Changing an antibody's side chains against a PadR domain protein

The target is the transcription regulator PadR N-terminal domain-containing protein: MIPLARLTPATVDVLRVLLDDGASVWGMLVIKRTGRPAGSVYPILERLEGAGWVASSWEPDTDRSGPRRRLYELTGDGAQAARSAVERFDAAALAKAPKTAKRPTAAAVRLSGAEARA

The starting antibody Fv, with its heavy (H:) and light (L:) chains each numbered sequentially, is: VH: EVQLVESGGGLVQPGRSLRLSCTASGFTDGLPFVSWVRQAPGKGLEWVAEILDEKYEYHTEYAESVKGRFTISRDDSKSIVYLQMNSLRTEDTALYYCTRQSIYWDPYGFNVYVAMDVWGKGTTVTVSS VL: DIQMTQSPSSVSASVGDRVTITCRASQSVDDYLNWYQQKPGKAPKLLIYAADTLQSGVPSRFSGSGSGTDFTLTISSLQPEDFASYFCQQSGGINFTFGGGTKVEME

All structures and effects on binding described here are inferred by computation, and none has been measured.

The first candidate changes H:Val114 to Tyr in CDR-H3, where the valine only grazes target Gly39 and Ser40. Predicted affinity stays about the same, so the starting design remains the parent, the design on which the next candidate is built. The tyrosine rests against target Pro37 and Gly39, but L:Tyr32 loses its packing with target Arg36, as does L:Ile94 with target Ile31. The larger ring seems to trade one set of contacts for another.

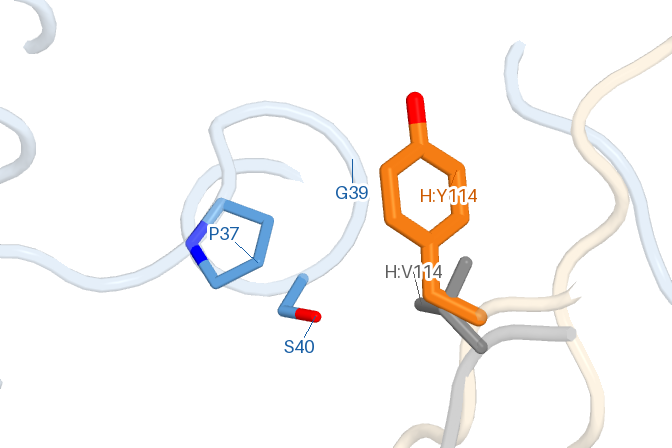
H:Val114 to Tyr is shown with the old side chain in gray, the new one in orange, and target Pro37, Gly39 and Ser40 in blue. Each close-up shows one of several predicted models, with close polar atoms joined by dashes; a bond that most other predictions lack is treated as absent in the text.

The next candidate pairs H:Glu57 to Tyr in CDR-H2 with H:Phe110 to Tyr in CDR-H3. The glutamate lies against target Trp58, while the phenylalanine sits among target Leu4, Arg47, Leu48 and Ala51 and hydrogen-bonds through its backbone to target Thr11. The pair ranks far worse and is dropped. No reliable bound arrangement emerges, so there are no new contacts to read. A hydroxyl may be costly in the largely nonpolar surroundings of H:Phe110, but either change could be responsible.

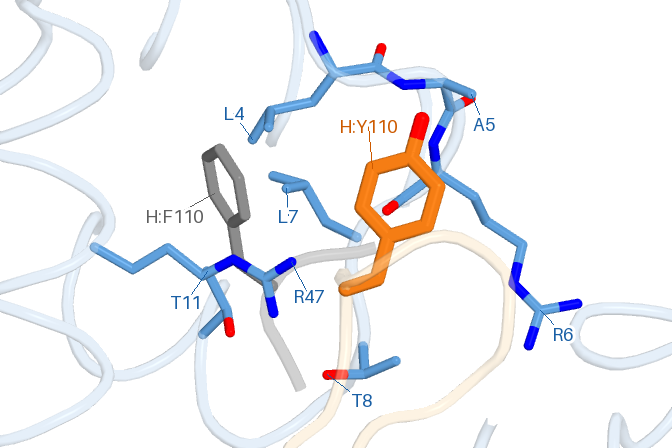
H:Phe110 to Tyr is overlaid on the parent's pose, near target Leu4, Thr8, Thr11 and Arg47.

Another pair combines H:His59 to Lys in CDR-H2 with L:Ala50 to Trp in CDR-L2. The histidine nestles against target Met28, Ala38 and Tyr42, and the alanine just reaches target Lys102. Predicted affinity decreases sharply, and the parent is kept. Here too the antibody cannot be placed on the target with confidence. A flexible, charged lysine might replace a packed ring poorly, or the tryptophan might be too bulky, and this candidate cannot separate the two.

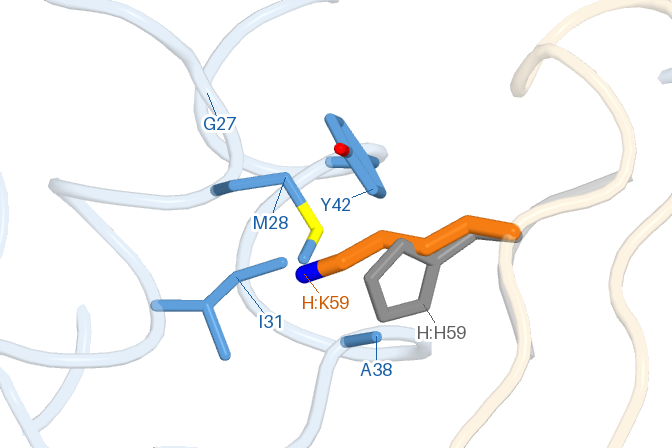
H:His59 to Lys is overlaid on the parent's pose, with target Met28, Ile31, Ala38 and Tyr42.

Within CDR-H3, H:Trp105 to Lys is tried together with H:Tyr108 to Asp. The tryptophan contacts target Pro43 and Arg47, and the tyrosine leans on target Arg103. This candidate ranks better and becomes the parent. H:Lys105 packs against target Arg47 and Leu111 and forms a backbone-to-backbone hydrogen bond with target Val109, while H:Asp108 forms one with target Arg6. Shedding two large rings may let the loop's main chain approach the target, and an aspartate plausibly suits the nearby arginines, though neither change can be credited alone.

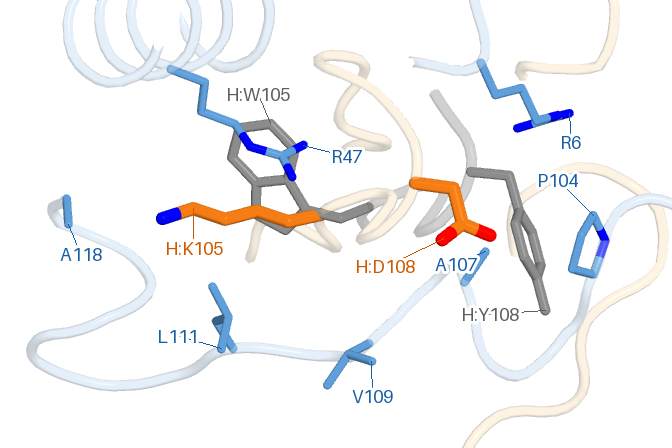
H:Trp105 to Lys and H:Tyr108 to Asp appear with target Arg6, Arg47, Val109 and Leu111.

In the same loop comes H:Gly109 to Ser, at a residue whose backbone hydrogen-bonds to target Arg47. The change is computed to be favorable and is carried forward. Serine keeps that bond and adds packing against target Arg6. Farther away, H:Glu57 gains a hydrogen bond to the backbone of target Arg70, and L:Asp52 gains a salt bridge with target Lys102. Serine is less flexible than glycine, so it may steady the loop as well as supplying a little contact surface.

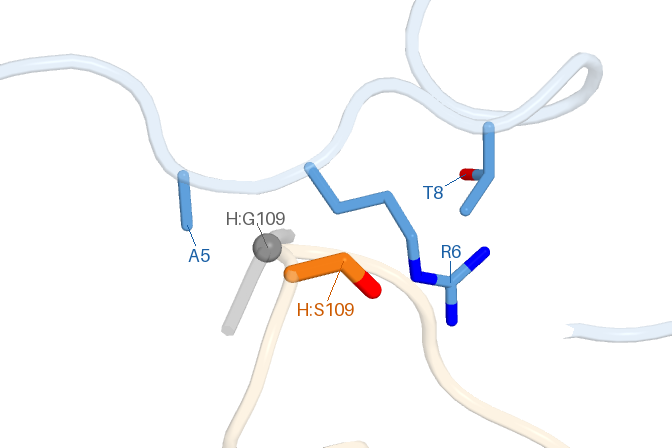
H:Gly109 to Ser is drawn beside target Ala5, Arg6 and Thr8.

L:Ser56 to Arg alters a CDR-L2 position that has no lasting contact with the target. The ranking is essentially unchanged, and the parent keeps its serine. The arginine finds no stable partner either, which probably explains why its added length and charge matter so little.

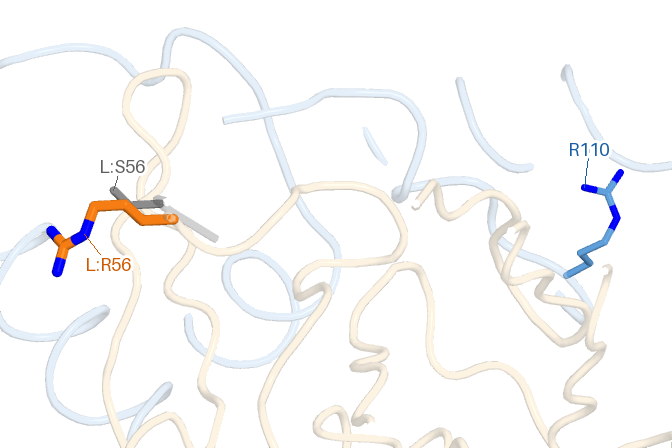
L:Ser56 to Arg is shown with target Arg110.

At the base of CDR-H3, H:Arg100 to Gly removes a side chain that only brushes target Ser112. Predicted affinity decreases, and the change is set aside. The glycine makes no steady contact with the target, and H:Val112 loses its packing against target Ser40. This loss elsewhere in the loop suggests that the arginine helps hold CDR-H3 in shape.

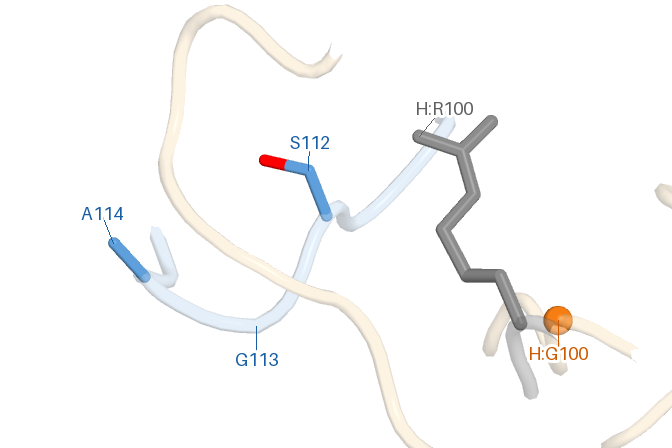
H:Arg100 to Gly is drawn near target Ser112, Gly113 and Ala114.

H:Arg100 to Tyr replaces the same arginine, with its marginal contact to target Ser112, by an aromatic ring. This candidate also ranks worse than the parent, so arginine stays. The tyrosine does not engage the target, H:Val112 again loses its packing with target Ser40, and H:Ile103 comes away from target Pro43. Since neither glycine nor a large ring substitutes, the loop may depend on the arginine's particular shape or charge more than on bulk.

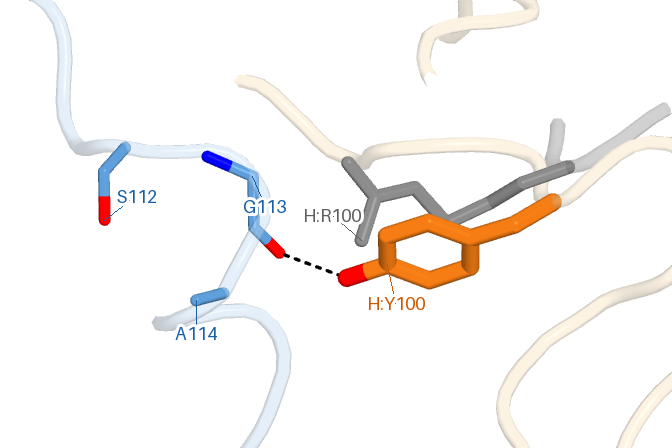
H:Arg100 to Tyr appears alongside target Ser112, Gly113 and Ala114.

H:Asp108 to Gln revisits a CDR-H3 residue that, in the current parent, lightly touches target Ala5, Arg6 and Arg103. The change is computed to be neutral, and aspartate is retained. Glutamine makes a main-chain hydrogen bond with the backbone of target Arg6. Such a bond needs no particular side chain, and the tie suggests that a negative charge is not essential here.

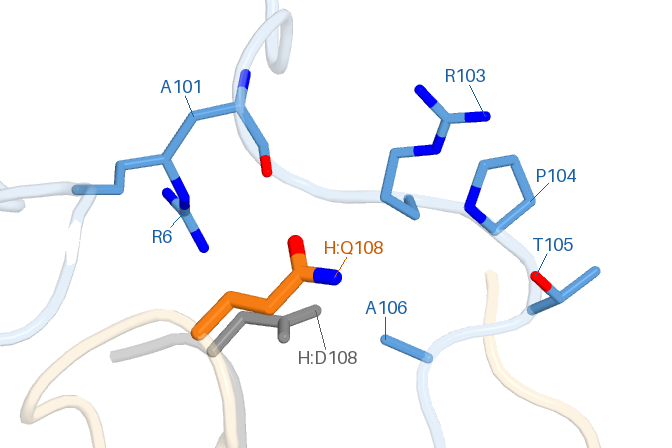
H:Asp108 to Gln is shown with target Arg6, Arg103 and nearby residues.

Next door, H:Pro107 to Trp changes a residue that rests on target Ala108. Predicted affinity holds roughly level, leaving the parent in place. The antibody shifts on the target, and the tryptophan lies along target Val109, Arg110 and Leu111, with hydrogen bonds to the backbones of Val109 and Leu111. H:Asp108 gains a salt bridge with target Arg6, while H:Phe110 exchanges target Leu4 for Ala5 and L:Asp52 loses its bridge to target Lys102. The gains may be offset by these losses and by giving up proline's rigidity, so a busier interface need not rank better.

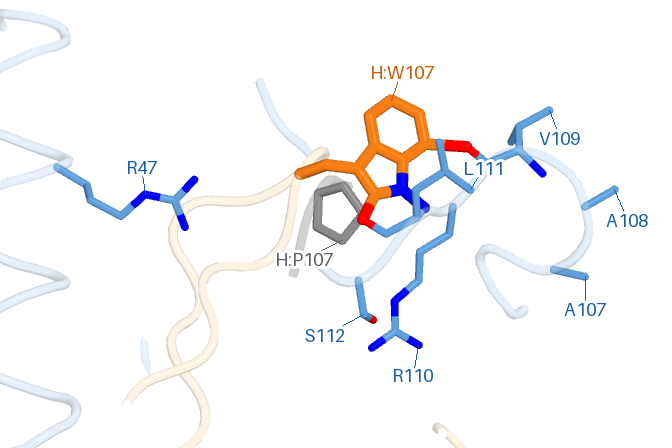
H:Pro107 to Trp is drawn with target Arg47 and the stretch from Ala107 to Ser112.

The following candidate joins H:Thr28 to Asn in CDR-H1 with L:Ile94 to Leu in CDR-L3. The threonine has no persistent target contact, whereas the isoleucine packs against target Ile31 and Gly35 and shares a backbone hydrogen bond with that glycine. The pair ranks about level with the parent, and neither change is kept. The asparagine stays out of contact, and the leucine holds on to target Gly35 but not Ile31. The bridge from L:Asp52 to target Lys102 also disappears, suggesting that these lost contacts contribute little.

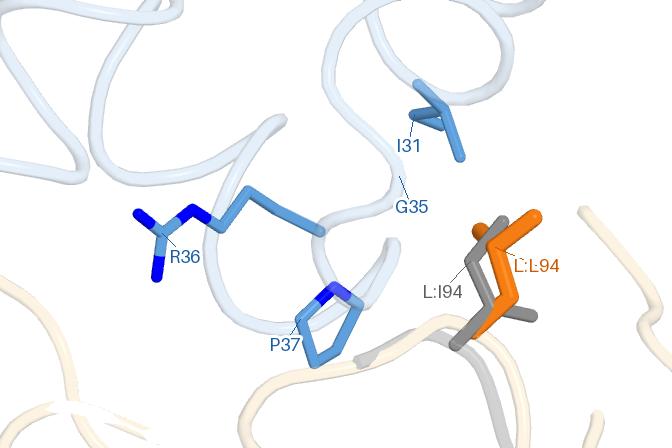
L:Ile94 to Leu appears beside target Ile31, Gly35, Arg36 and Pro37.

In CDR-L1, L:Tyr32 to Glu replaces a ring that lies against target Ala10. Predicted affinity increases, and this candidate becomes the parent. The glutamate makes only glancing contact with target Ala10, Arg36 and Ser40, and H:Phe110 loses its packing with target Leu4, so the contacts do not explain the gain. A general attraction to the positive charge of target Arg36 is possible, although the glutamate forms no salt bridge in the model.

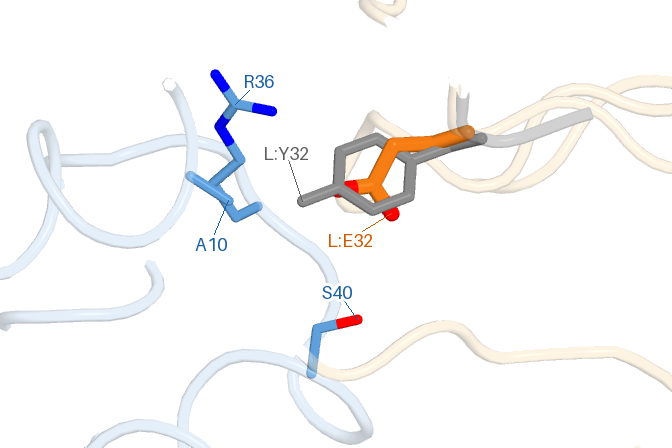
L:Tyr32 to Glu is shown with target Ala10, Arg36 and Ser40.

H:Val34 to Ile adds a carbon to a CDR-H1 residue with no regular contact with the target. The computed effect is negligible, and valine stays. Isoleucine likewise remains off the interface, and the antibody appears to accommodate the small increase in size.

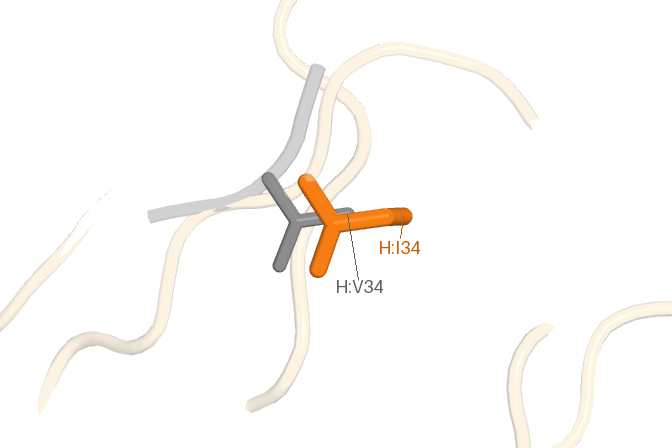
H:Val34 to Ile is shown with no target residue close enough to draw.

H:Glu50 to Arg reverses the charge of a CDR-H2 residue that skims target Ala38. The change is computed to be unfavorable and is not adopted. The arginine only just meets target Pro37, and the antibody settles into a different position. H:Glu61 picks up contacts with target Ala38, and H:Phe110 regains target Leu4. However, H:Tyr56 loses its packing with target Pro43, and the hydrogen bonds from H:Glu57 to target Arg70 and from H:Val112 to target Ser40 vanish. The longer, positive side chain probably unsettles the fit of its neighbours.

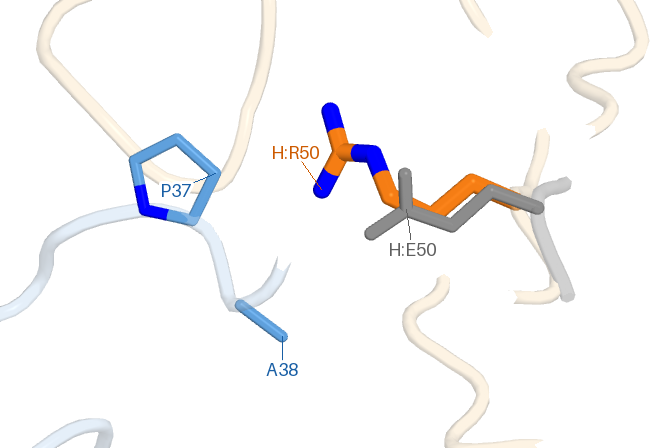
H:Glu50 to Arg is drawn next to target Pro37 and Ala38.

The best design overall carries H:Trp105 to Lys, H:Tyr108 to Asp, H:Gly109 to Ser and L:Tyr32 to Glu. It ranks far better than the start, and its interface is predicted with confidence. Its sequence is: VH: EVQLVESGGGLVQPGRSLRLSCTASGFTDGLPFVSWVRQAPGKGLEWVAEILDEKYEYHTEYAESVKGRFTISRDDSKSIVYLQMNSLRTEDTALYYCTRQSIYKDPDSFNVYVAMDVWGKGTTVTVSS VL: DIQMTQSPSSVSASVGDRVTITCRASQSVDDELNWYQQKPGKAPKLLIYAADTLQSGVPSRFSGSGSGTDFTLTISSLQPEDFASYFCQQSGGINFTFGGGTKVEME

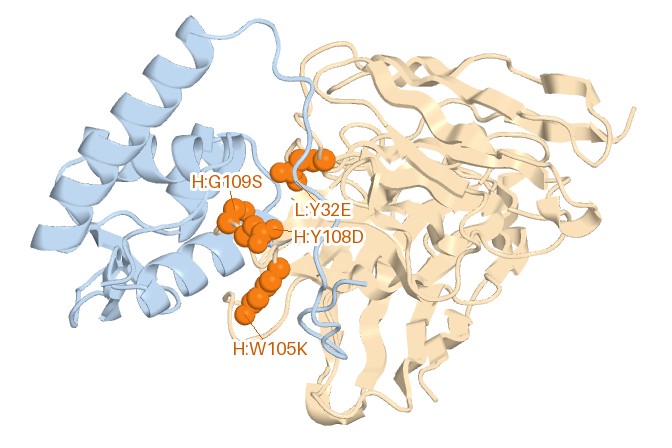
The whole final complex shows the target in pale blue and the antibody in pale orange, with side chains that differ from the start as orange spheres.

Against this target, the predictions favor an interface built around CDR-H3. H:Phe110 supplies a nonpolar ring among target Ala5, Thr11, Arg47, Leu48, Ala51 and Trp53, and the compact H:Val112 fits against target Ser40, Pro43 and Ile44. The loop's backbone hydrogen-bonds to target Arg47. Serine is preferred to glycine at H:109, and lysine at H:105 together with aspartate or glutamine at H:108 is preferred to the aromatic pair. Alongside, H:Leu52, H:Tyr56 and H:His59 provide aliphatic and ring surfaces around target Tyr42, while the hydrophobic L:Ile94 and L:Phe96 cover target Ile31 and Pro37.

The predictions also favor acidic side chains facing the target's basic ones. H:Asp106, H:Asp117, L:Asp30 and L:Asp31 pair with target Arg6, Arg110, Arg36 and Lys102, respectively, and glutamate outranks tyrosine at L:32. The matching is local, since the acidic target Glu46 is met by H:Lys55.

The computed results argue against putting arginine at H:50 or replacing H:Arg100 with glycine or tyrosine, even though the original residues hardly touch the target. They also advise caution at the well-packed H:Phe110 and H:His59, although each was changed only as part of a pair. Extra bulk at H:107 or H:114, and the changes tried at the non-contacting H:28, H:34 and L:56, bring no predicted benefit.